# Editing a minibinder against a bacterial DUF2262 protein

Target, a bacterial DUF2262 domain-containing protein: MSNIIYNEHEEAYELPYKLWDGMTTVRFYTENEETIIKNLSDIAVKLARLDGGRNTLAAMLIDDGFYEGGNADALAKGMKLRNVYVDIDDEETVVCFETGTEDGYMEGFVHVELFGELFEITGWAD

Starting binder, 65 residues: MFITSKDIKNNKEVVKEILKEEVKYLKKQGLNEKEILRYFKKKYKGLADYYQFKIIKYAYKAIKE

The site consists mostly of target β-strands, with aromatic residues such as Tyr85 and Trp124 among acidic ones such as Asp87 and Glu113. The binder meets it chiefly through helices 3 and 4. All structures and changes in binding described here are computed, not measured.

## Mutant 1

Problem: Binder Phe53, in helix 4, nestles among target Tyr85, Cys96, Phe97, Glu98, His111 and Glu113. After Phe53Tyr, how well does the binder bind?

Solution: Less well, by prediction. The hydroxyl-bearing ring hydrogen-bonds to target Thr122 and the Val112 backbone, but loses Phe97 and Glu113. The new bonds may not repay the cost of burying a polar group.

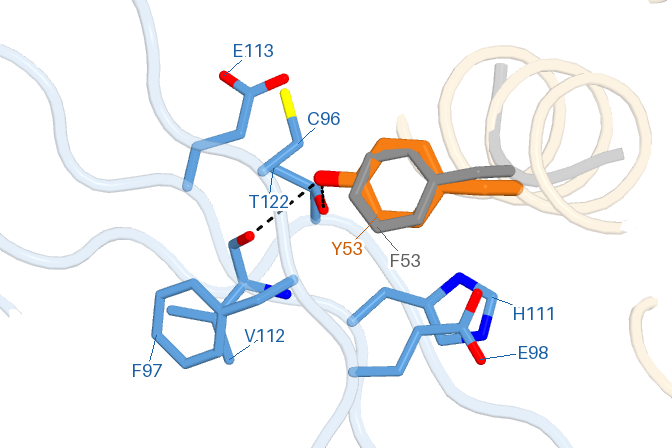
Phe53Tyr near target Cys96, Val112 and Thr122, with the old side chain gray, the new one orange and target residues blue. In every panel, a dashed line is a polar contact in that particular model; the text counts only contacts that most of the models share.

## Mutant 2

Problem: Binder Tyr60, further along helix 4, lies against target Thr122 and Gly123. What is the effect of Tyr60Gln?

Solution: Strongly unfavourable in the model, which cannot place this mutant reliably. Glycine leaves a flat patch that a ring probably covers better than a flexible amide.

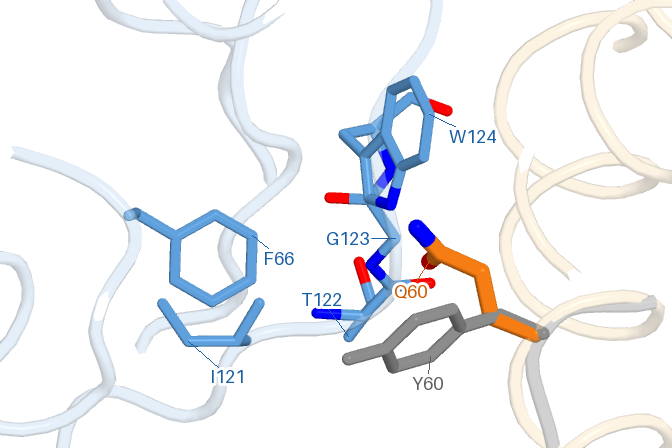
Tyr60Gln, overlaid on the earlier design's pose, near target Thr122 and Gly123.

## Mutant 3

Problem: Binder Tyr50, in helix 4, touches target Tyr29 and Tyr85 and hydrogen-bonds to Asp87. Does Tyr50Phe impair binding?

Solution: No, predicted binding improves, making this the best design so far. The ring gives up the hydrogen bond, keeps its neighbours and reaches target Cys96, while binder Asp49 gains a salt bridge to target Arg27. Shedding the hydroxyl may let the ring settle more snugly.

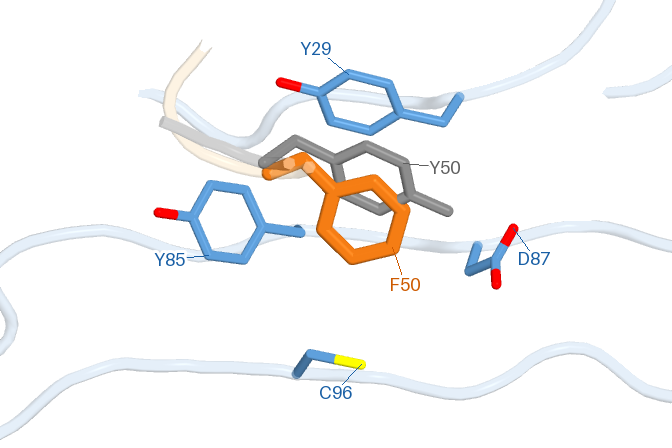
Tyr50Phe among target Tyr29, Tyr85, Asp87 and Cys96.

## Mutant 4

Problem: Binder Ala48, in the loop before helix 4, touches target Glu10. Is Ala48Met harmful or helpful?

Solution: Harmful, by prediction. Methionine also reaches target Glu11, but that residue loses its salt bridge with binder Lys9, and binder Asp49 loses a backbone hydrogen bond to target Glu10. The long side chain may crowd this corner.

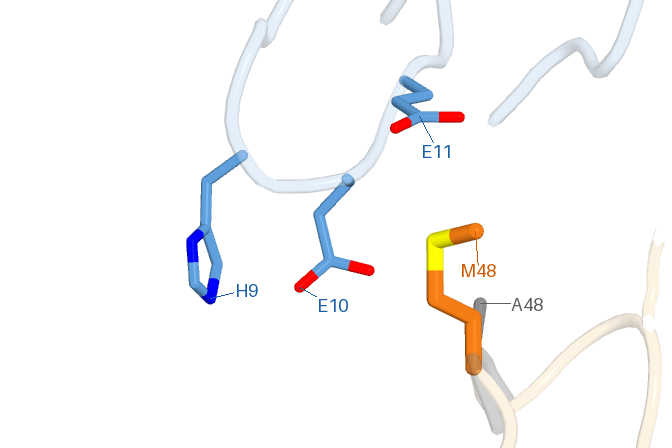
Ala48Met beside target His9, Glu10 and Glu11.

## Mutant 5

Problem: In helix 4, binder Ile56 contacts target His111, Gly123 and Ala125, while Tyr60 covers target Thr122, Gly123 and Trp124. Is Ile56Lys + Tyr60Val predicted to bind more strongly?

Solution: No, far more weakly, and no dependable bound arrangement emerges. Adding charge to a snug spot and removing a ring could both hurt, but their shares cannot be separated.

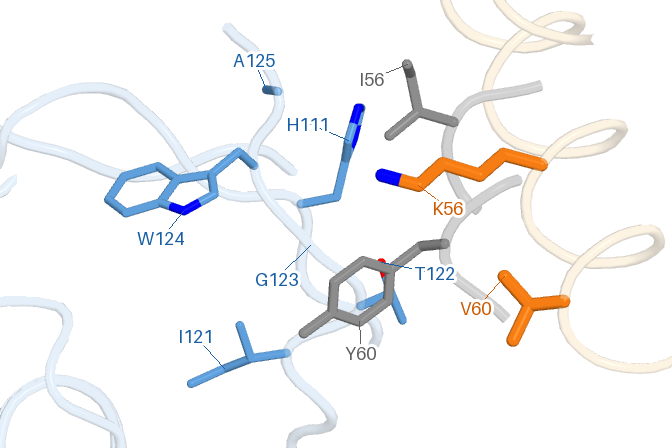
Ile56Lys + Tyr60Val near target His111, Thr122 and Gly123.

## Mutant 6

Problem: Binder Glu33, in helix 3, touches and hydrogen-bonds to target Trp124, and loop residue Ala48 meets target Glu10. Could Glu33Met + Ala48Pro tighten the hold?

Solution: Yes, a tighter hold is predicted, and both edits join Tyr50Phe in the best design so far. Met33 makes no lasting contact, Pro48 touches target Glu10 and Glu11, and binder Arg38 gains contact with target Trp124. Proline may stiffen the loop, and losing a negative charge may suit this acidic surface, but neither edit is tested alone.

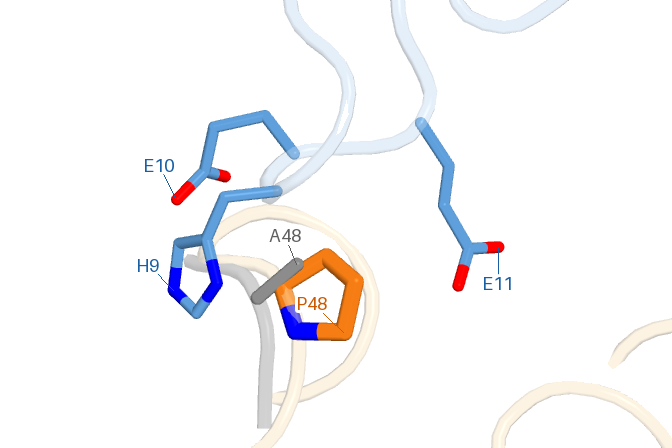
Ala48Pro beside target His9, Glu10 and Glu11.

## Mutant 7

Problem: Binder Lys34, in helix 3, forms a salt bridge with target Glu107 and leans on Trp124. How well does Lys34Arg bind?

Solution: Probably less well than the best design so far, says the model. Arginine keeps both interactions, so the contacts do not explain the decline.

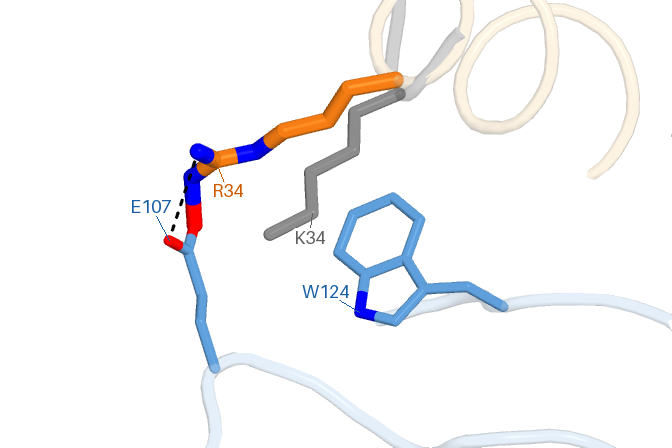
Lys34Arg with target Glu107 and Trp124.

## Mutant 8

Problem: Binder Lys61, late in helix 4, only grazes target Glu120. What effect does Lys61Asn have?

Solution: A neutral one: predicted binding is about the same, and the edit is not kept. Asparagine has no persistent target contact, suggesting that this edge position contributes little.

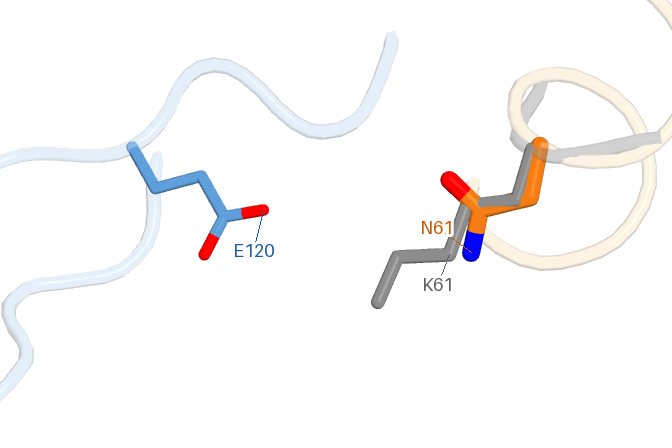
Lys61Asn near target Glu120.

## Mutant 9

Problem: Binder Phe53 fills the pocket running from target Tyr85 to Glu113. Does Phe53Leu impair binding?

Solution: Yes, modelled binding is impaired. Leucine keeps target Tyr85, Glu98 and His111 but loses Cys96, Phe97 and Glu113, and binder Phe50 also parts from target Cys96. Leucine is hydrophobic but apparently cannot fill the space like a flat ring.

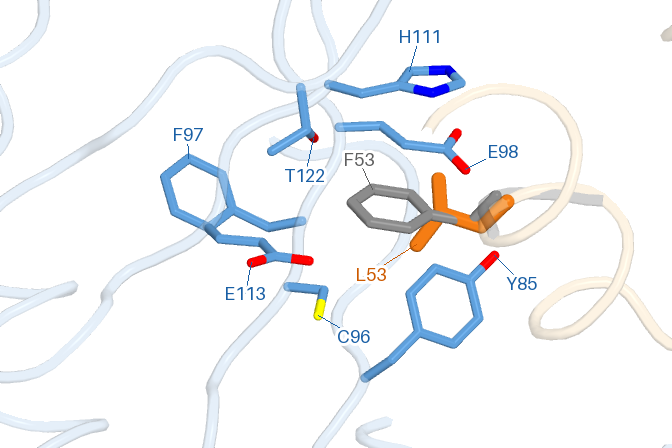
Phe53Leu among target Tyr85, Cys96, Glu98 and His111.

## Mutant 10

Problem: Binder Asp49, starting helix 4, has a salt bridge to target Arg27, touches Tyr85, and makes a backbone hydrogen bond to Glu10 despite their like charges. Is Asp49Ile helpful or harmful?

Solution: It is computed to be harmful. Isoleucine keeps the backbone bond and meets target Asn83, but loses Arg27 and Tyr85. Binder Phe50 and Phe53 each lose some packing too, so the salt bridge may help position the helix.

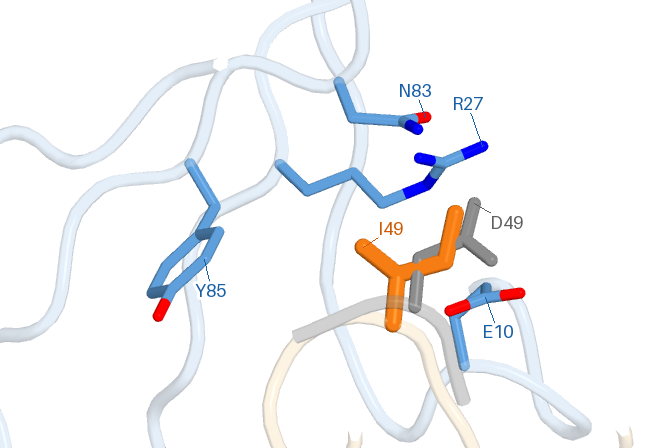
Asp49Ile near target Glu10, Arg27, Asn83 and Tyr85.

## Mutant 11

Problem: Binder Lys41, in helix 3, touches target Ala125 near the positive Arg82, while Phe53 occupies its pocket. Is Lys41Glu + Phe53Leu predicted to bind more strongly?

Solution: No, much more weakly. Leu53 retains only target Tyr85 and His111. Glu41 hydrogen-bonds to the backbone of target Asp126 but sits near its negative charge. Since Phe53Leu alone costs less, this repulsion may add to the damage.

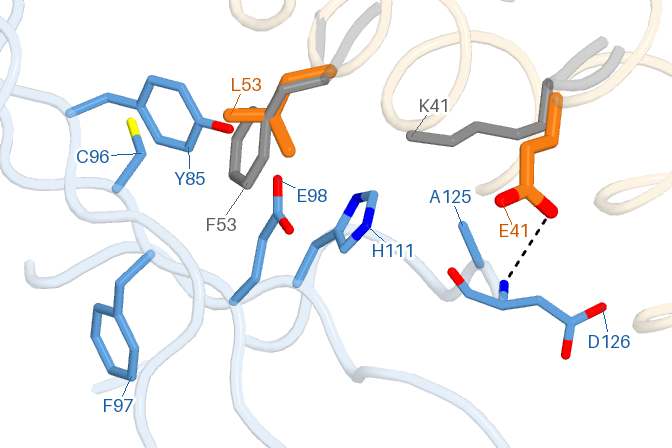
Lys41Glu + Phe53Leu near target Tyr85, His111, Ala125 and Asp126.

## Mutant 12

Problem: The neighbours of binder Phe53 include the acidic target residues Glu98 and Glu113. Could Phe53Lys give a tighter hold?

Solution: No, the predicted hold is far looser. Lysine forms a salt bridge with target Glu98 and a hydrogen bond to the Asn83 backbone, but abandons most of the pocket. Binder Pro48 and Asp49 also lose interactions with target Glu10. Charge pairing seems a poor substitute for the ring's packing.

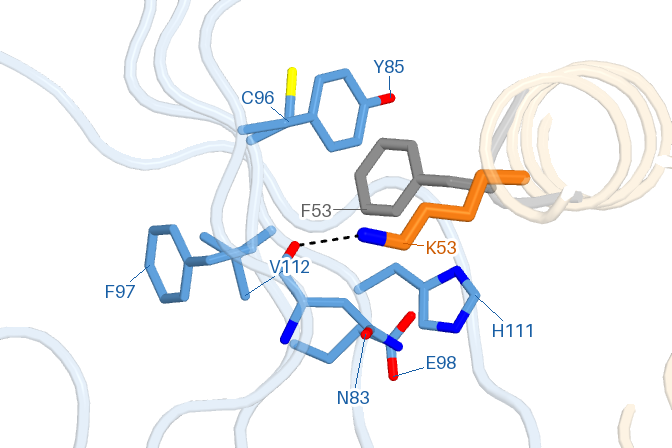
Phe53Lys near target Asn83, Tyr85 and Glu98.

## Mutant 13

Problem: Binder Arg38, in helix 3, touches target Trp124 and forms salt bridges with Glu107 and Asp126, while Asp49 pairs with target Arg27. After Arg38His + Asp49Gln, how well does the binder bind?

Solution: Far less well, by prediction. His38 hydrogen-bonds to target Asp126 and Gln49 to target Glu98, but the salt bridges of both positions vanish. That loss is a plausible cause, though neither edit is isolated.

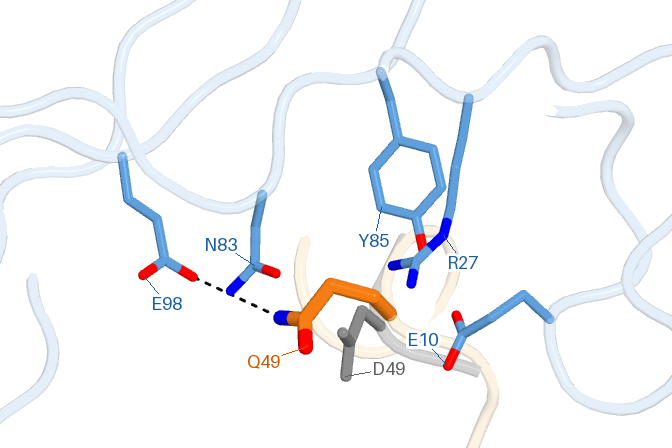
Asp49Gln near target Glu10, Arg27, Tyr85 and Glu98.

## Mutant 14

Problem: Binder Phe53 spans target Tyr85, Cys96 to Glu98, His111 and Glu113. What is the effect of Phe53Met?

Solution: Very unfavourable for modelled binding. Methionine reaches only target Tyr85, Phe97 and Glu98, and binder Phe50 loses target Cys96. The pocket seems to require a particular shape as well as a nonpolar side chain.

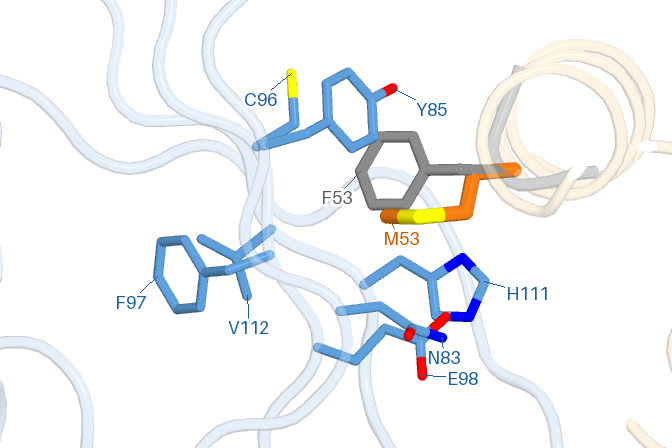
Phe53Met among target Tyr85, Phe97, Glu98 and His111.

## Mutant 15

Problem: In helix 4, binder Lys54 forms a salt bridge with target Asp87, and Ile56 rests on target His111 and Gly123. Does Lys54Tyr + Ile56Met impair binding?

Solution: Yes, predicted binding suffers greatly. Tyr54 finds no stable partner, and Met56 keeps only target His111. The broken salt bridge, the reduced packing or both could be responsible.

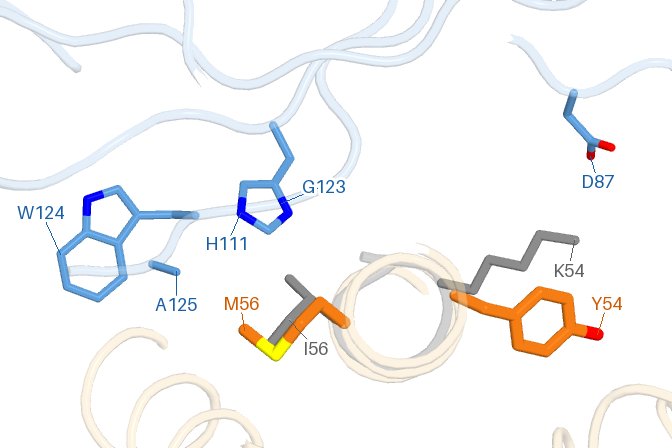
Lys54Tyr + Ile56Met near target Asp87, His111 and Gly123.

## Mutant 16

Problem: Binder Lys34 pairs with target Glu107 and lies along Trp124. Is Lys34Tyr harmful or helpful?

Solution: Neither, by prediction, and the edit is not carried forward. Tyrosine gives up the salt bridge and sits against target Phe66 and Trp124. Aromatic packing may offset the lost charge pair.

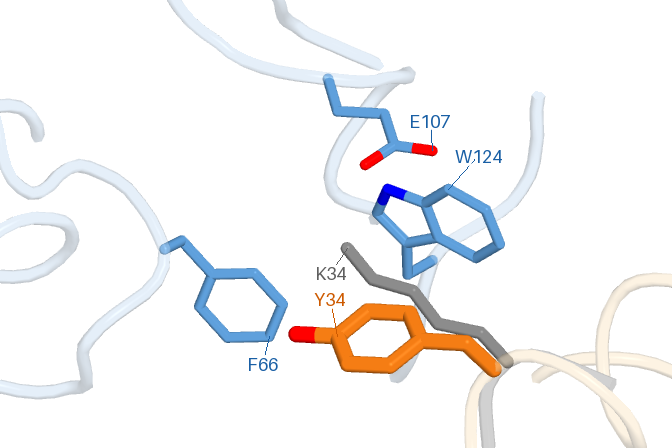
Lys34Tyr with target Phe66, Glu107 and Trp124.

## Mutant 17

Problem: Binder Arg38 bridges target Glu107 and Asp126 beside Trp124. Is Arg38Lys predicted to bind more strongly?

Solution: No, it appears comparable and is not kept. Lysine touches target Trp124 and Asp126 without either salt bridge. Positive charge nearby may suffice, which hints that the larger loss in mutant 13 involves more than these particular bridges.

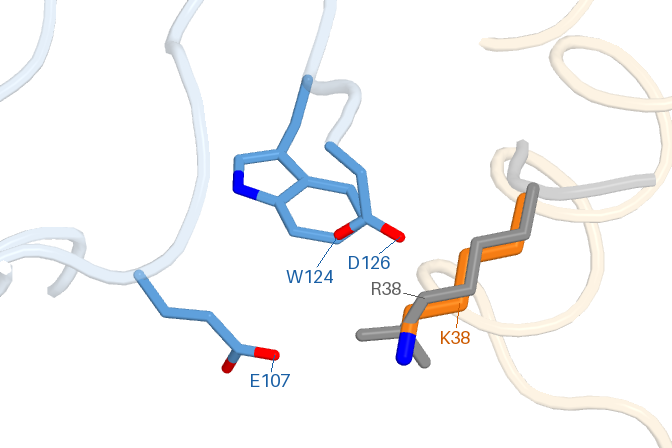
Arg38Lys near target Glu107, Trp124 and Asp126.

## The resulting design

The best design overall is mutant 6, carrying Glu33Met + Ala48Pro + Tyr50Phe. It has a confidently modelled interface and is predicted to bind far better than the start.

Its sequence: MFITSKDIKNNKEVVKEILKEEVKYLKKQGLNMKEILRYFKKKYKGLPDFYQFKIIKYAYKAIKE

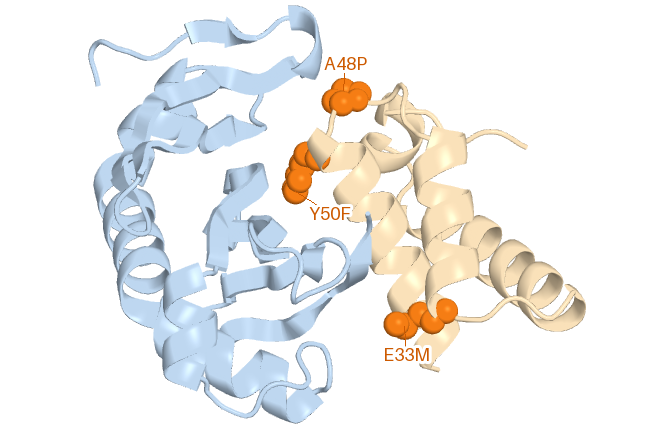
The final complex, with the target pale blue, the binder pale orange and side chains that differ from the start as orange spheres.

## What this target wants

The predictions favor a helix that lays aromatic rings on the target's strands. Binder position 53 prefers phenylalanine over tyrosine, leucine, methionine and lysine. Position 50 prefers phenylalanine to tyrosine beside target Tyr29, Tyr85 and Cys96. Tyr60 over target Thr122 and Gly123 appears important, as may Ile56, though that residue is only changed in pairs.

Around this core, the predictions favor keeping binder Asp49 opposite target Arg27 and, less certainly, Lys54 opposite target Asp87. Beside target Trp124, binder position 38 accepts arginine or lysine, and position 34 accepts lysine or tyrosine but does worse with arginine. Pro48 and Met33 are supported only together, and position 61 tolerates asparagine.

The predictions argue against methionine at binder position 48, probably against an acid at 41, and above all against trading the core rings' packing for hydrogen bonds or salt bridges.